Substitutions in a minibinder against a RING-type E3 ubiquitin transferase

Target, a RING-type E3 ubiquitin transferase from Pentapetalae (possibly a single domain): MEISLLEVLLKNISAFLQISKLEKTSSDPVQKYCLQKAEDILKLLKLILDTIVKSELASDEVLNKDFQELGQSVDELREIFENWQPLSSKVHFVSFELFL

Starting minibinder, 79 residues: SEAARVRRRLERVLSSGASEEELDEVIEEALEVRREAPDGGDLRRLIRAIMALVRAYLPDDPEAAEEFIRELEELEAEL

Co-folded model of the target and the binder:
């Protein structure tokens, strides 16, 4: 059976949250602040999506576009931290705040 | 969105090795976009889309849905 876009999204969020725990040892206080905020948001999103995956809404394909947009946004958020250059923290902070 | 466009430009300018003057110009543009459209960020739009999704689910478990809405509203207020 096909893995739904929602299940892929949940898997990607979970992977981000596991890696972000390791990256919170960064010495850059701006990066640590932004990462903690992103974790809080994604933890809440994951709880909501876990509930939806267990519902009748999860079997409907009507929301696939919304799940694709969420997946793209999670990917963009991950890229901000993967490309984080500590000497350019001001730029990355502004990029993160624009994302928000 | 305008915010997403400016964000991508900021990332491109940073990765291209632009001068500090060029980065400052794009940063000033980004701050201006943020000031003029505080509700237009990508994540705020996503949170509101998620709230609409939760509200559509509401008849099946209204107590859980109301709790999720409250938590999303609190998170949005902290952005």
């Amino acid at each position: 059976m096909e893995i739904s876009l929602l299940e892929v999204l949940l898997k990607n969020i979970s992977a981000f949250l596991q890696i972000s725990k390791l990256e919170k040892t960064s010495s850059d206080p701006v990066q640590k602040y932004c990462l903690q905020k992103a974790e809080d948001i994604l933890k809440l999103l994951k709880l909501i999506l876990d509930t939806i995956v267990k519902s009748e809404l999860a079997s409907d394909e009507v929301l696939n576009k919304d799940f694709q947009e969420l997946g793209q946004s999670v990917d963009e958020l991950r890229e901000i931290f993967e490309n984080w250059q500590p000497l350019s923290s001001k730029v990355h902070f502004v990029s993160f705040e624009l994302f928000l | 969105s305008e915010a997403a466009r400016v964000r991508r430009r900021l990332e491109r300018v940073l990765s291209s090795g632009a001068s500090e003057e060029e980065l400052d110009e794009v940063i000033e543009e980004a701050l201006e976009v943020r000031r003029e459209a505080p509700d237009g960020g990508d994540l705020r739009r996503l949170i509101r889309a998620i709230m609409a999704l939760v509200r559509a689910y509401l008849p099946d478990d209204p107590e859980a849905a109301e709790e999720f809405i409250r938590e999303l509203e609190e998170l949005e207020a902290e952005l």

The site is mostly helical. It includes a hydrophobic stretch from target Ile41 to Ile52, another helix bearing target Leu63, Leu70, Glu76 and Leu77, and the target's final segment, Lys90 to Leu100. All structures and binding effects here come from computation, not experiment.

Each round alters the parent sequence, meaning the best design so far. Residues belong to the binder unless introduced as the target's.

Round 1. Q: What does Leu43Asn/Leu53Phe do in helix 3, where Leu43 touches target Ile41, Phe99 and Leu100, and Leu53 touches target Leu63? A: It is expected to hurt, and the parent stays. No reliable binding position emerges, so contacts cannot explain the loss, though asparagine may suit those oily neighbours poorly.

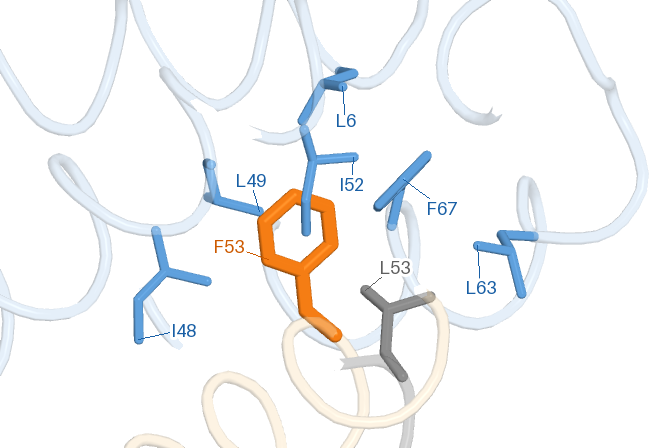
Leu53Phe, overlaid on the parent's pose near target Ile52, Leu63 and Phe67, with the old side chain gray, the new one orange and target residues blue. Here and below, any dashes link polar atoms that lie close in one sampled model; a bond that most other predictions lack is treated as absent in the text.

Round 2. Q: Asp42 in helix 3 lies near target Glu76 and shares a backbone hydrogen bond with target Phe99. What follows from Asp42Arg? A: This is expected to help greatly and enters the parent sequence. The binder resettles, with Arg42 forming a salt bridge to target Glu76, touching target Leu77 and Phe96, and hydrogen bonding to the target backbone. Asp24 also pairs with target Lys90. Removing repulsion between acids while reaching hydrophobic surface probably explains the gain.

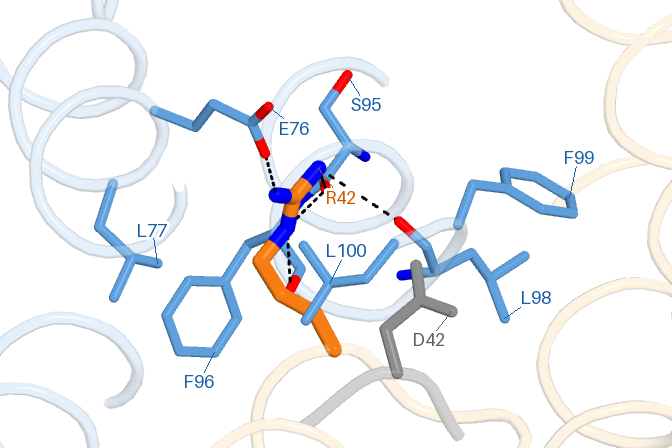
Asp42Arg in the new pose, with target Glu76, Leu77, Ser95 and Phe96.

Round 3. Q: How does Leu58Phe fare at a loop position resting against target Thr51 and Ile52? A: It is expected to hurt badly and is dropped. Phe58 meets target Leu57 instead, the binder moves, and Arg42 loses its hydrogen bond to target Ser95. In this parent, the ring apparently cannot take the leucine's place.

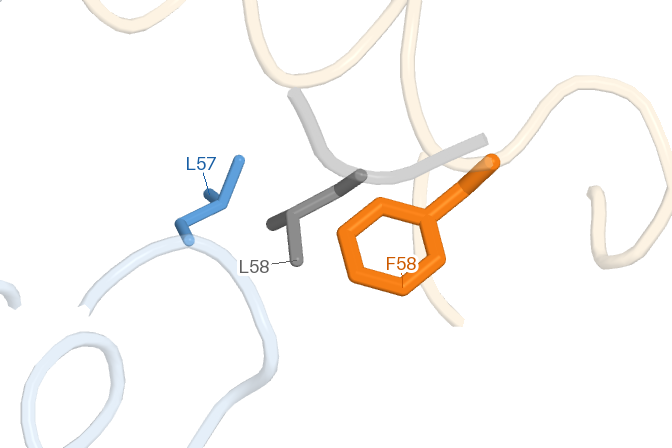
Leu58Phe in the new pose, beside target Leu57.

Round 4. Q: In helix 3, Arg42 pairs with target Glu76, Ala49 grazes target Leu70, and Tyr57 contacts target Leu57 and Leu63. What about Arg42Leu/Ala49Arg/Tyr57Ala? A: The trio is expected to help and is carried forward. Leu42 still reaches target Leu77, Arg49 forms a salt bridge with target Glu69, and Ala57 sits against target Ile52 and Leu63. No substitution can be credited alone, but a positive charge at 42 appears dispensable.

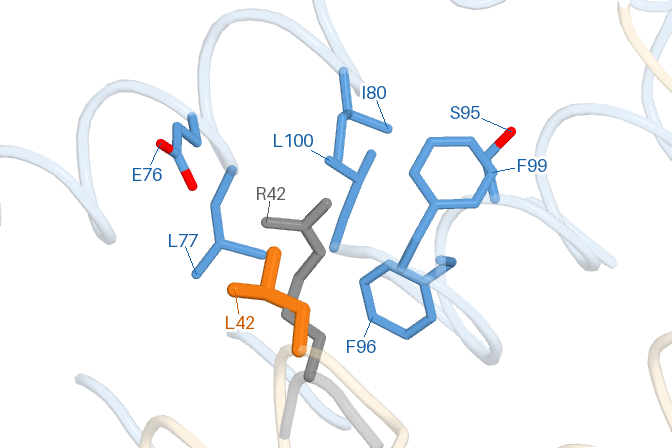
Arg42Leu, with target Glu76, Leu77, Phe96 and Leu100.

Round 5. Q: Ala56 in helix 3 only brushes target Leu63. Does Ala56Trp matter? A: Predicted binding hardly changes, so alanine stays. Trp56 reaches target Val62, but hydrogen bonds to the backbone of target Glu97 and Phe99 disappear elsewhere, perhaps cancelling any benefit.

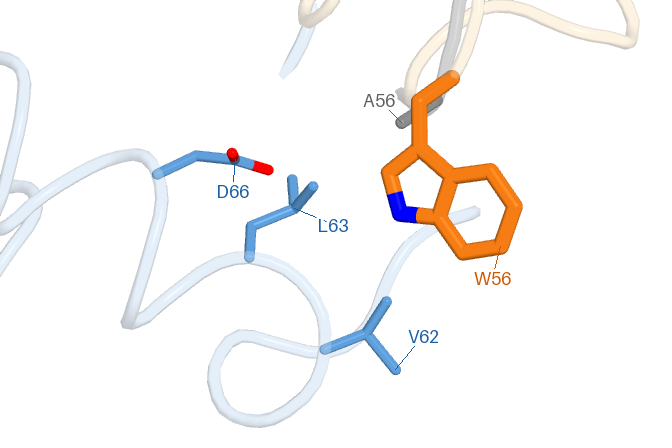
Ala56Trp, with target Val62, Leu63 and Asp66.

Round 6. Q: Asp24 and Arg34 in helix 2 form salt bridges with target Lys90 and Glu97, respectively, while Leu42 touches target Leu77 and Leu100. What comes of Asp24Asn/Arg34Glu/Leu42Phe? A: The set is expected to be neutral and is not kept. Asn24 loses steady contact, Glu34 faces the like charge of target Glu97, and Phe42 lies against target Ser73, Glu76 and Leu77. Either those salt bridges contribute little or the new packing offsets their loss.

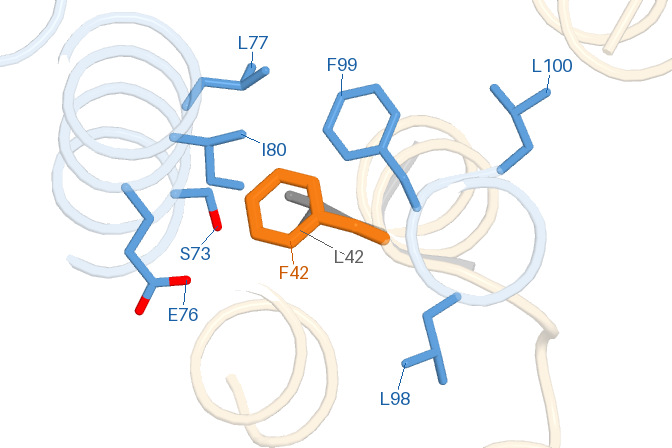
Leu42Phe, with target Ser73, Glu76 and Leu77.

Round 7. Q: What is the effect of Leu31Trp, at a helix 2 position touching target Phe93? A: Little difference is predicted, and the parent stands. Trp31 extends to target Val94 as well, which suggests that extra coverage here is tolerated without adding much.

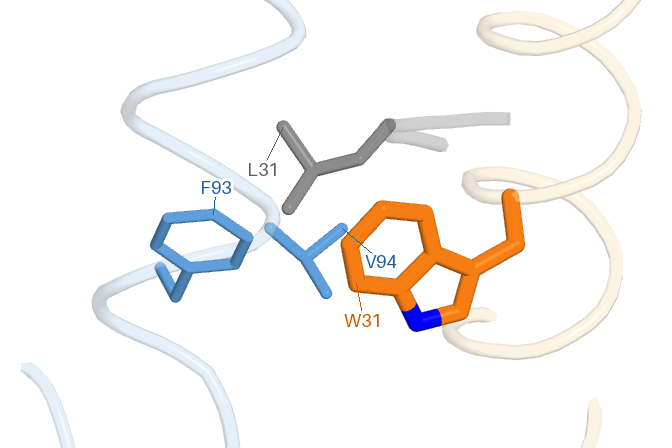
Leu31Trp in the new pose, with target Phe93 and Val94.

Round 8. Q: The terminal Leu79 leans on target Lys37. How does Leu79Phe compare? A: It is expected to hurt, so leucine remains. Phe79 keeps that contact and adds target Ile41, which leaves the loss unexplained.

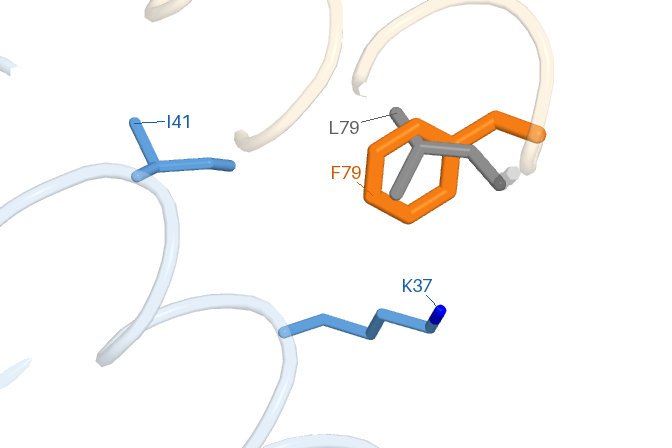
Leu79Phe, with target Lys37 and Ile41.

Round 9. Q: Leu14 in helix 1 meets target Val91, and Ala57 meets target Ile52 and Leu63. What does Leu14Arg/Ala57Pro bring? A: The pair is expected to hurt severely and is discarded. The binder cannot be placed with confidence. A charge beside a hydrophobic residue could be responsible, as could proline disturbing the end of helix 3.

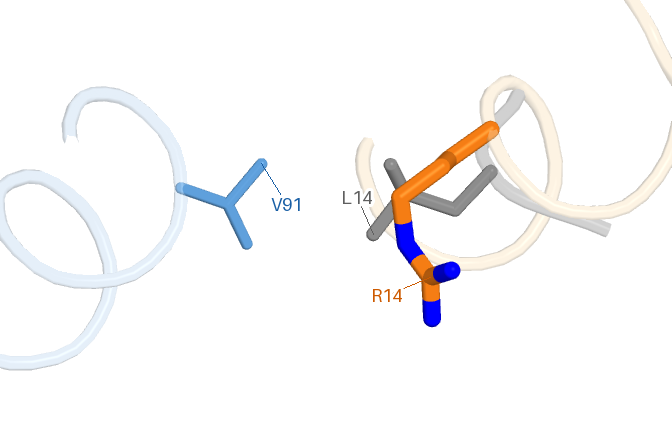
Leu14Arg, overlaid on the parent's pose beside target Val91.

Round 10. Q: Leu53 now nestles among target Ile52, Phe67 and Leu70. What happens with Leu53Tyr? A: Predicted binding is hurt badly, and leucine stays. In a shifted complex, Tyr53 contacts target Leu57, Val62 and Leu63 and hydrogen bonds to target Asp60. The larger, polar-tipped ring probably fits the leucine's hydrophobic niche poorly.

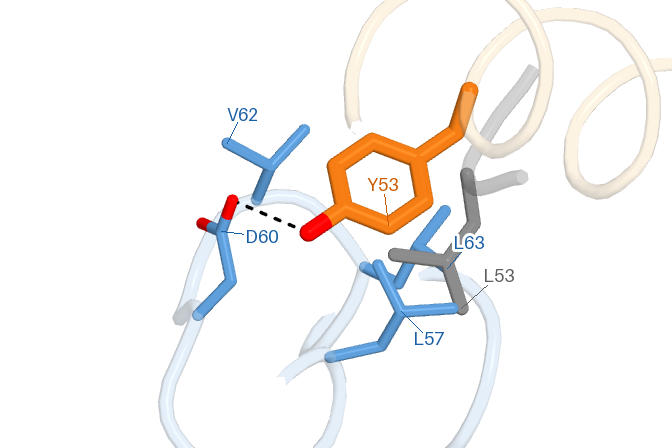
Leu53Tyr in the new pose, with target Leu57, Asp60, Val62 and Leu63.

Round 11. Q: Ile27 in helix 2 touches target Lys90 and Val94, and Phe68 in helix 4 covers target Leu44, Ile48 and Thr51. How does Ile27Val/Phe68Ile do? A: It is expected to hurt and is set aside. Val27 retains only target Val94, and Ile68 only target Ile48. Reduced coverage by the smaller side chains is a plausible cause, though the salt bridge from Arg49 to target Glu69 also goes.

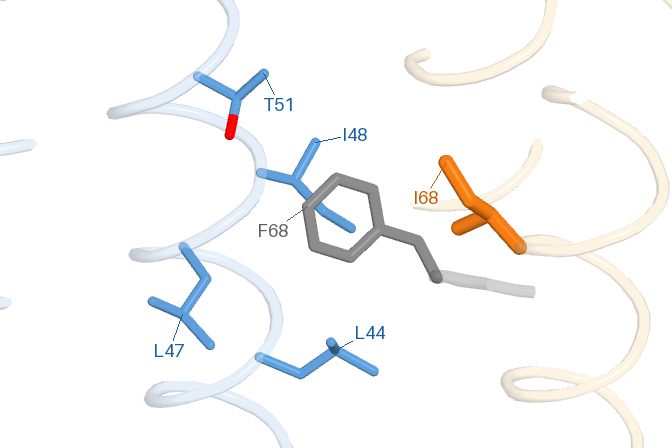
Phe68Ile, with target Leu44, Leu47, Ile48 and Thr51.

Round 12. Q: Glu20 in helix 2 has no lasting target contact, and Leu58 now just skims target Thr51 and Ile52. What results from Glu20Asp/Leu58Phe? A: Together they are expected to help, and both join the parent sequence. Asp20 remains unengaged, while Phe58 settles against target Thr51 and Ile52, making it the likelier contributor, although it is not isolated here. The contrast with round 3 may reflect room freed by the neighbouring Tyr57Ala.

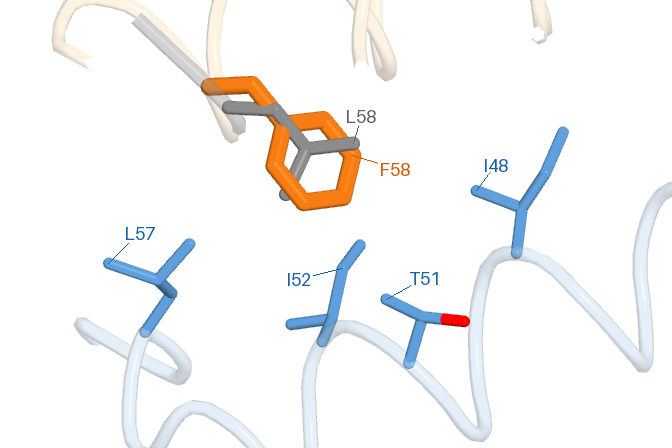
Leu58Phe, with target Ile48, Thr51, Ile52 and Leu57.

Round 13. Q: What about Ile27Met/Ile47Trp, given that Ile27 touches target Lys90 and Ile47, in helix 3, touches target Ile41? A: This is expected to hurt greatly and is not retained. Met27 adds target Phe93, Trp47 switches to target Leu44, and the binder moves, taking Leu43 off target Lys37 and Ala38. The tryptophan's bulk may displace helix 3.

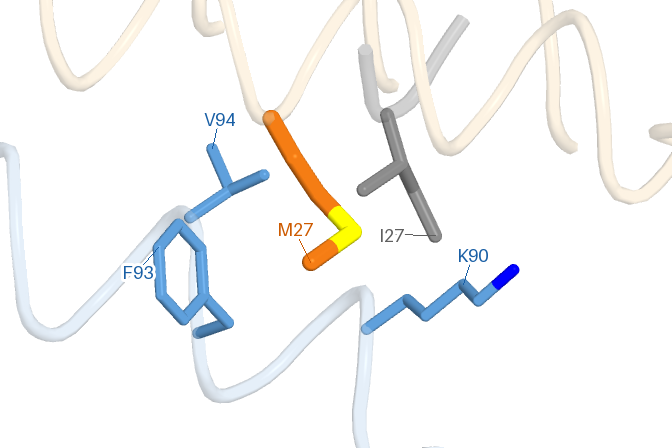
Ile27Met, with target Lys90, Phe93 and Val94.

Round 14. Q: Ala3 in helix 1 grazes target Leu98, Leu42 contacts target Leu77 and Phe96, and Arg49 now hydrogen bonds to target Ser73. How does Ala3Val/Leu42Trp/Arg49Gln fare? A: The combination is expected to hurt, leaving the parent unchanged. Val3 finds no steady partner, Gln49 preserves the hydrogen bond, and Trp42 trades target Leu77 for target Glu76. Leu43 also loses target Leu77, so poorer packing there may be the cost.

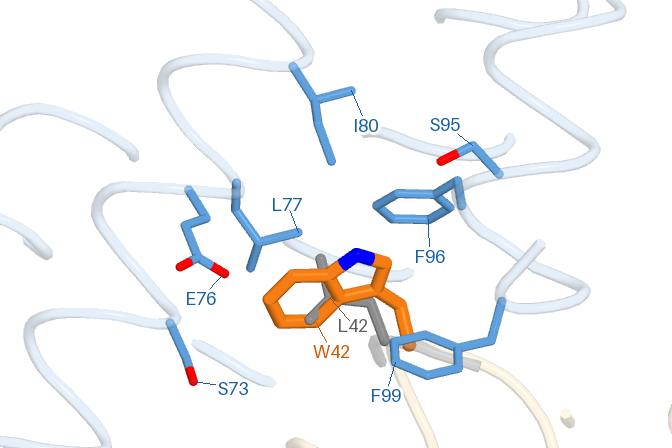
Leu42Trp, with target Glu76, Leu77 and Phe96.

Round 15. Q: Ala30 in helix 2 meets target Leu98, Arg45 in helix 3 hydrogen bonds to the backbone of target Leu100, and Phe68 covers target Leu47, Ile48 and Thr51. What does Ala30Tyr/Arg45Val/Phe68His do? A: It is expected to hurt and goes no further. Tyr30 and Val45 make only glancing contact, and His68 keeps just target Ile48. Valine's inability to form a side-chain hydrogen bond and histidine's smaller, more polar ring could both contribute.

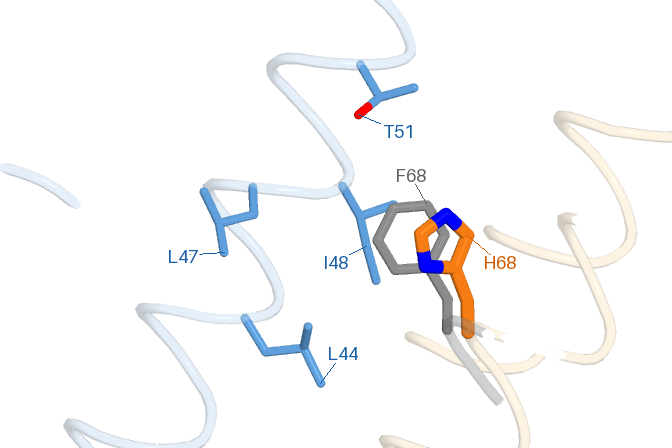
Phe68His, with target Leu44, Leu47, Ile48 and Thr51.

Round 16. Q: Leu42 adjoins target Leu77 and Phe96, Phe68 lies over target Ile48, and Glu78 in helix 4 makes a backbone hydrogen bond to target Lys37. What follows from Leu42Tyr/Phe68His/Glu78Met? A: Modelled binding is hurt severely, and the parent stays. The binder repositions, with Tyr42 holding only a backbone hydrogen bond to target Phe99, His68 beside target Thr51 and Ile52, and Met78 on target Asp40, Ile41 and Leu44. Lost packing at 42 and the departure of Leu43 from target Lys37, Ala38 and Ile41 probably matter.

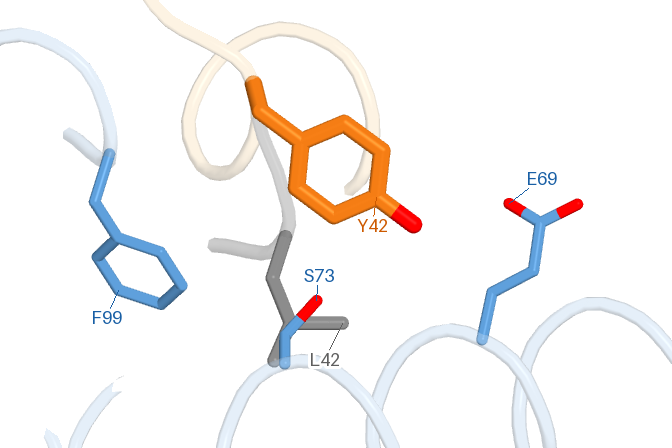
Leu42Tyr in the new pose, with target Glu69, Ser73 and Phe99.

Round 17. Q: Arg7 in helix 1 touches target Phe99. In helix 4, Glu71 touches target Leu44, and Leu75 touches target Asp40, Ile41 and Leu44. How does Arg7Gln/Glu71Phe/Leu75Phe compare? A: It is expected to hurt greatly and is dropped. Gln7 makes scant contact, while both rings reach target Leu44 and Ile48. Their bulk may force the accompanying rearrangement, which separates Leu43 from target Lys37 and Ala38.

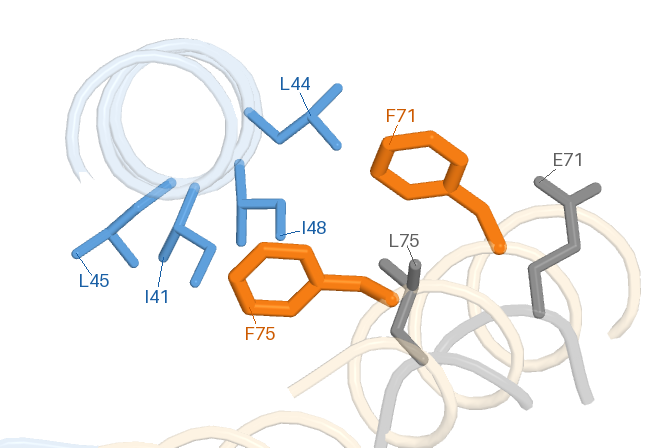
Glu71Phe/Leu75Phe in the new pose, with target Ile41, Leu44, Leu45 and Ile48.

Round 18. Q: Arg45 bonds to target Leu100, Ile50 in helix 3 meets target Leu45, and Phe68 spans target Leu47, Ile48 and Thr51. What comes of Arg45Gln/Ile50Phe/Phe68Met? A: These are expected to hurt badly, and none is kept. Gln45 disengages and Met68 retains only target Ile48. Phe50 spreads to target Ile48, Leu49 and Leu70, possibly crowding out Leu53, which loses target Ile52 and Leu70.

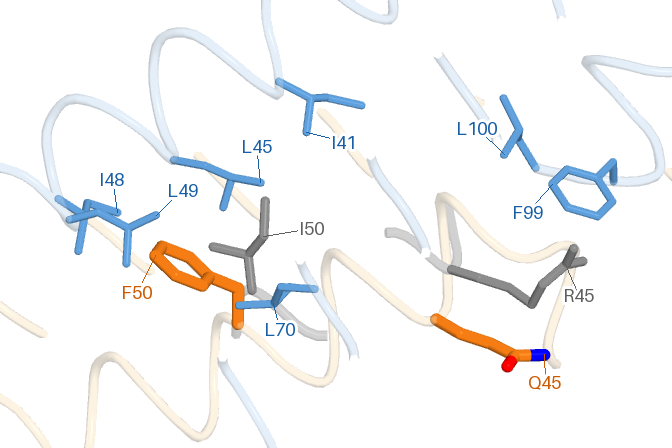
Arg45Gln/Ile50Phe, with target Leu45, Ile48, Leu49, Leu70 and Leu100.

Round 19. Q: Leu53 sits among target Ile52, Leu63, Asp66, Phe67 and Leu70, and Leu79 rests on target Lys37. What is the effect of Leu53Lys/Leu79Ile? A: It is expected to hurt, so the parent stands. The binder shifts, Lys53 forms a salt bridge with target Asp60, and Ile79 reaches target Leu100. As in round 10, a polar bond seems a poor exchange for the leucine's hydrophobic fit.

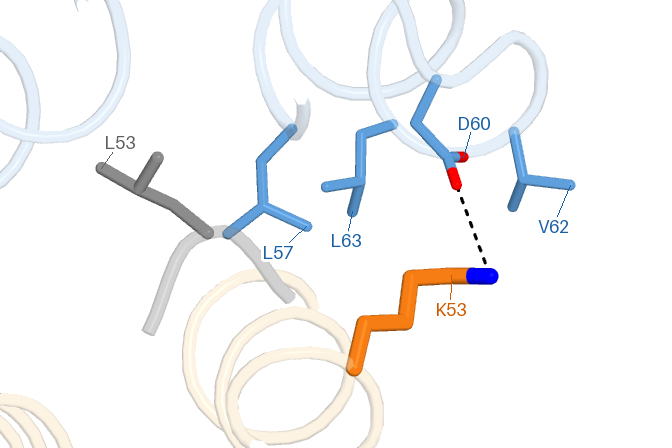
Leu53Lys in the new pose, with target Leu57, Asp60, Val62 and Leu63.

The best design overall comes from round 12 and carries Glu20Asp/Asp42Leu/Ala49Arg/Tyr57Ala/Leu58Phe. It is predicted to bind far better than the start, with a confidently modelled interface.

Final sequence: SEAARVRRRLERVLSSGASDEELDEVIEEALEVRREAPDGGLLRRLIRRIMALVRAAFPDDPEAAEEFIRELEELEAEL

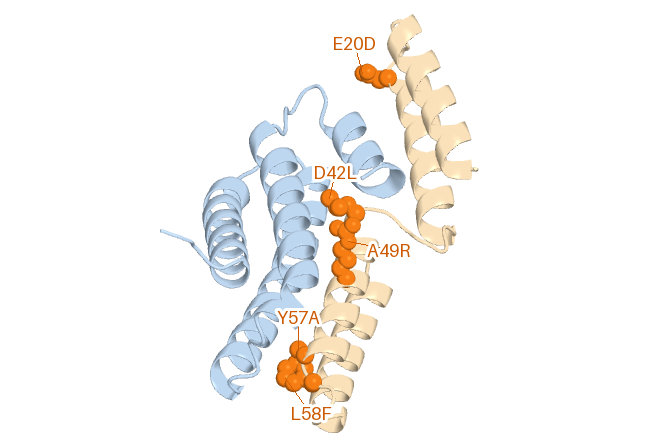
The whole final complex, with the target pale blue, the binder pale orange and side chains that differ from the start as orange spheres.

The predictions favor a binder whose helices 3 and 4 present a closely fitted hydrophobic face. Leu42 and Leu43 cover target Leu77 and Phe96, Leu43 and Ile47 meet target Ile41, Ile50 meets target Leu45, and Leu53 fills the niche by target Ile52, Phe67 and Leu70. Phe68 and Leu75 continue that face along target Ile48 and Leu44. The clearest single gain comes from replacing the acid at 42, near target Glu76, with arginine, and leucine also serves there in combination. Phe58 is favored only in context, possibly needing a small neighbour at 57. Arg45 and Arg49 supply hydrogen bonds, while the value of the salt bridges from Asp24 and Arg34 is uncertain.

The predictions disfavor tyrosine at 53 and phenylalanine at 79. Less certainly, because the substitutions come in groups, they also disfavor lysine at 53, smaller or more flexible replacements for Phe68, proline at 57, and aromatic bulk at 47, 50, 71 and 75. Once the hydrophobic face is seated, new contacts that come with dislodging Leu43 or Leu53 are expected to hurt.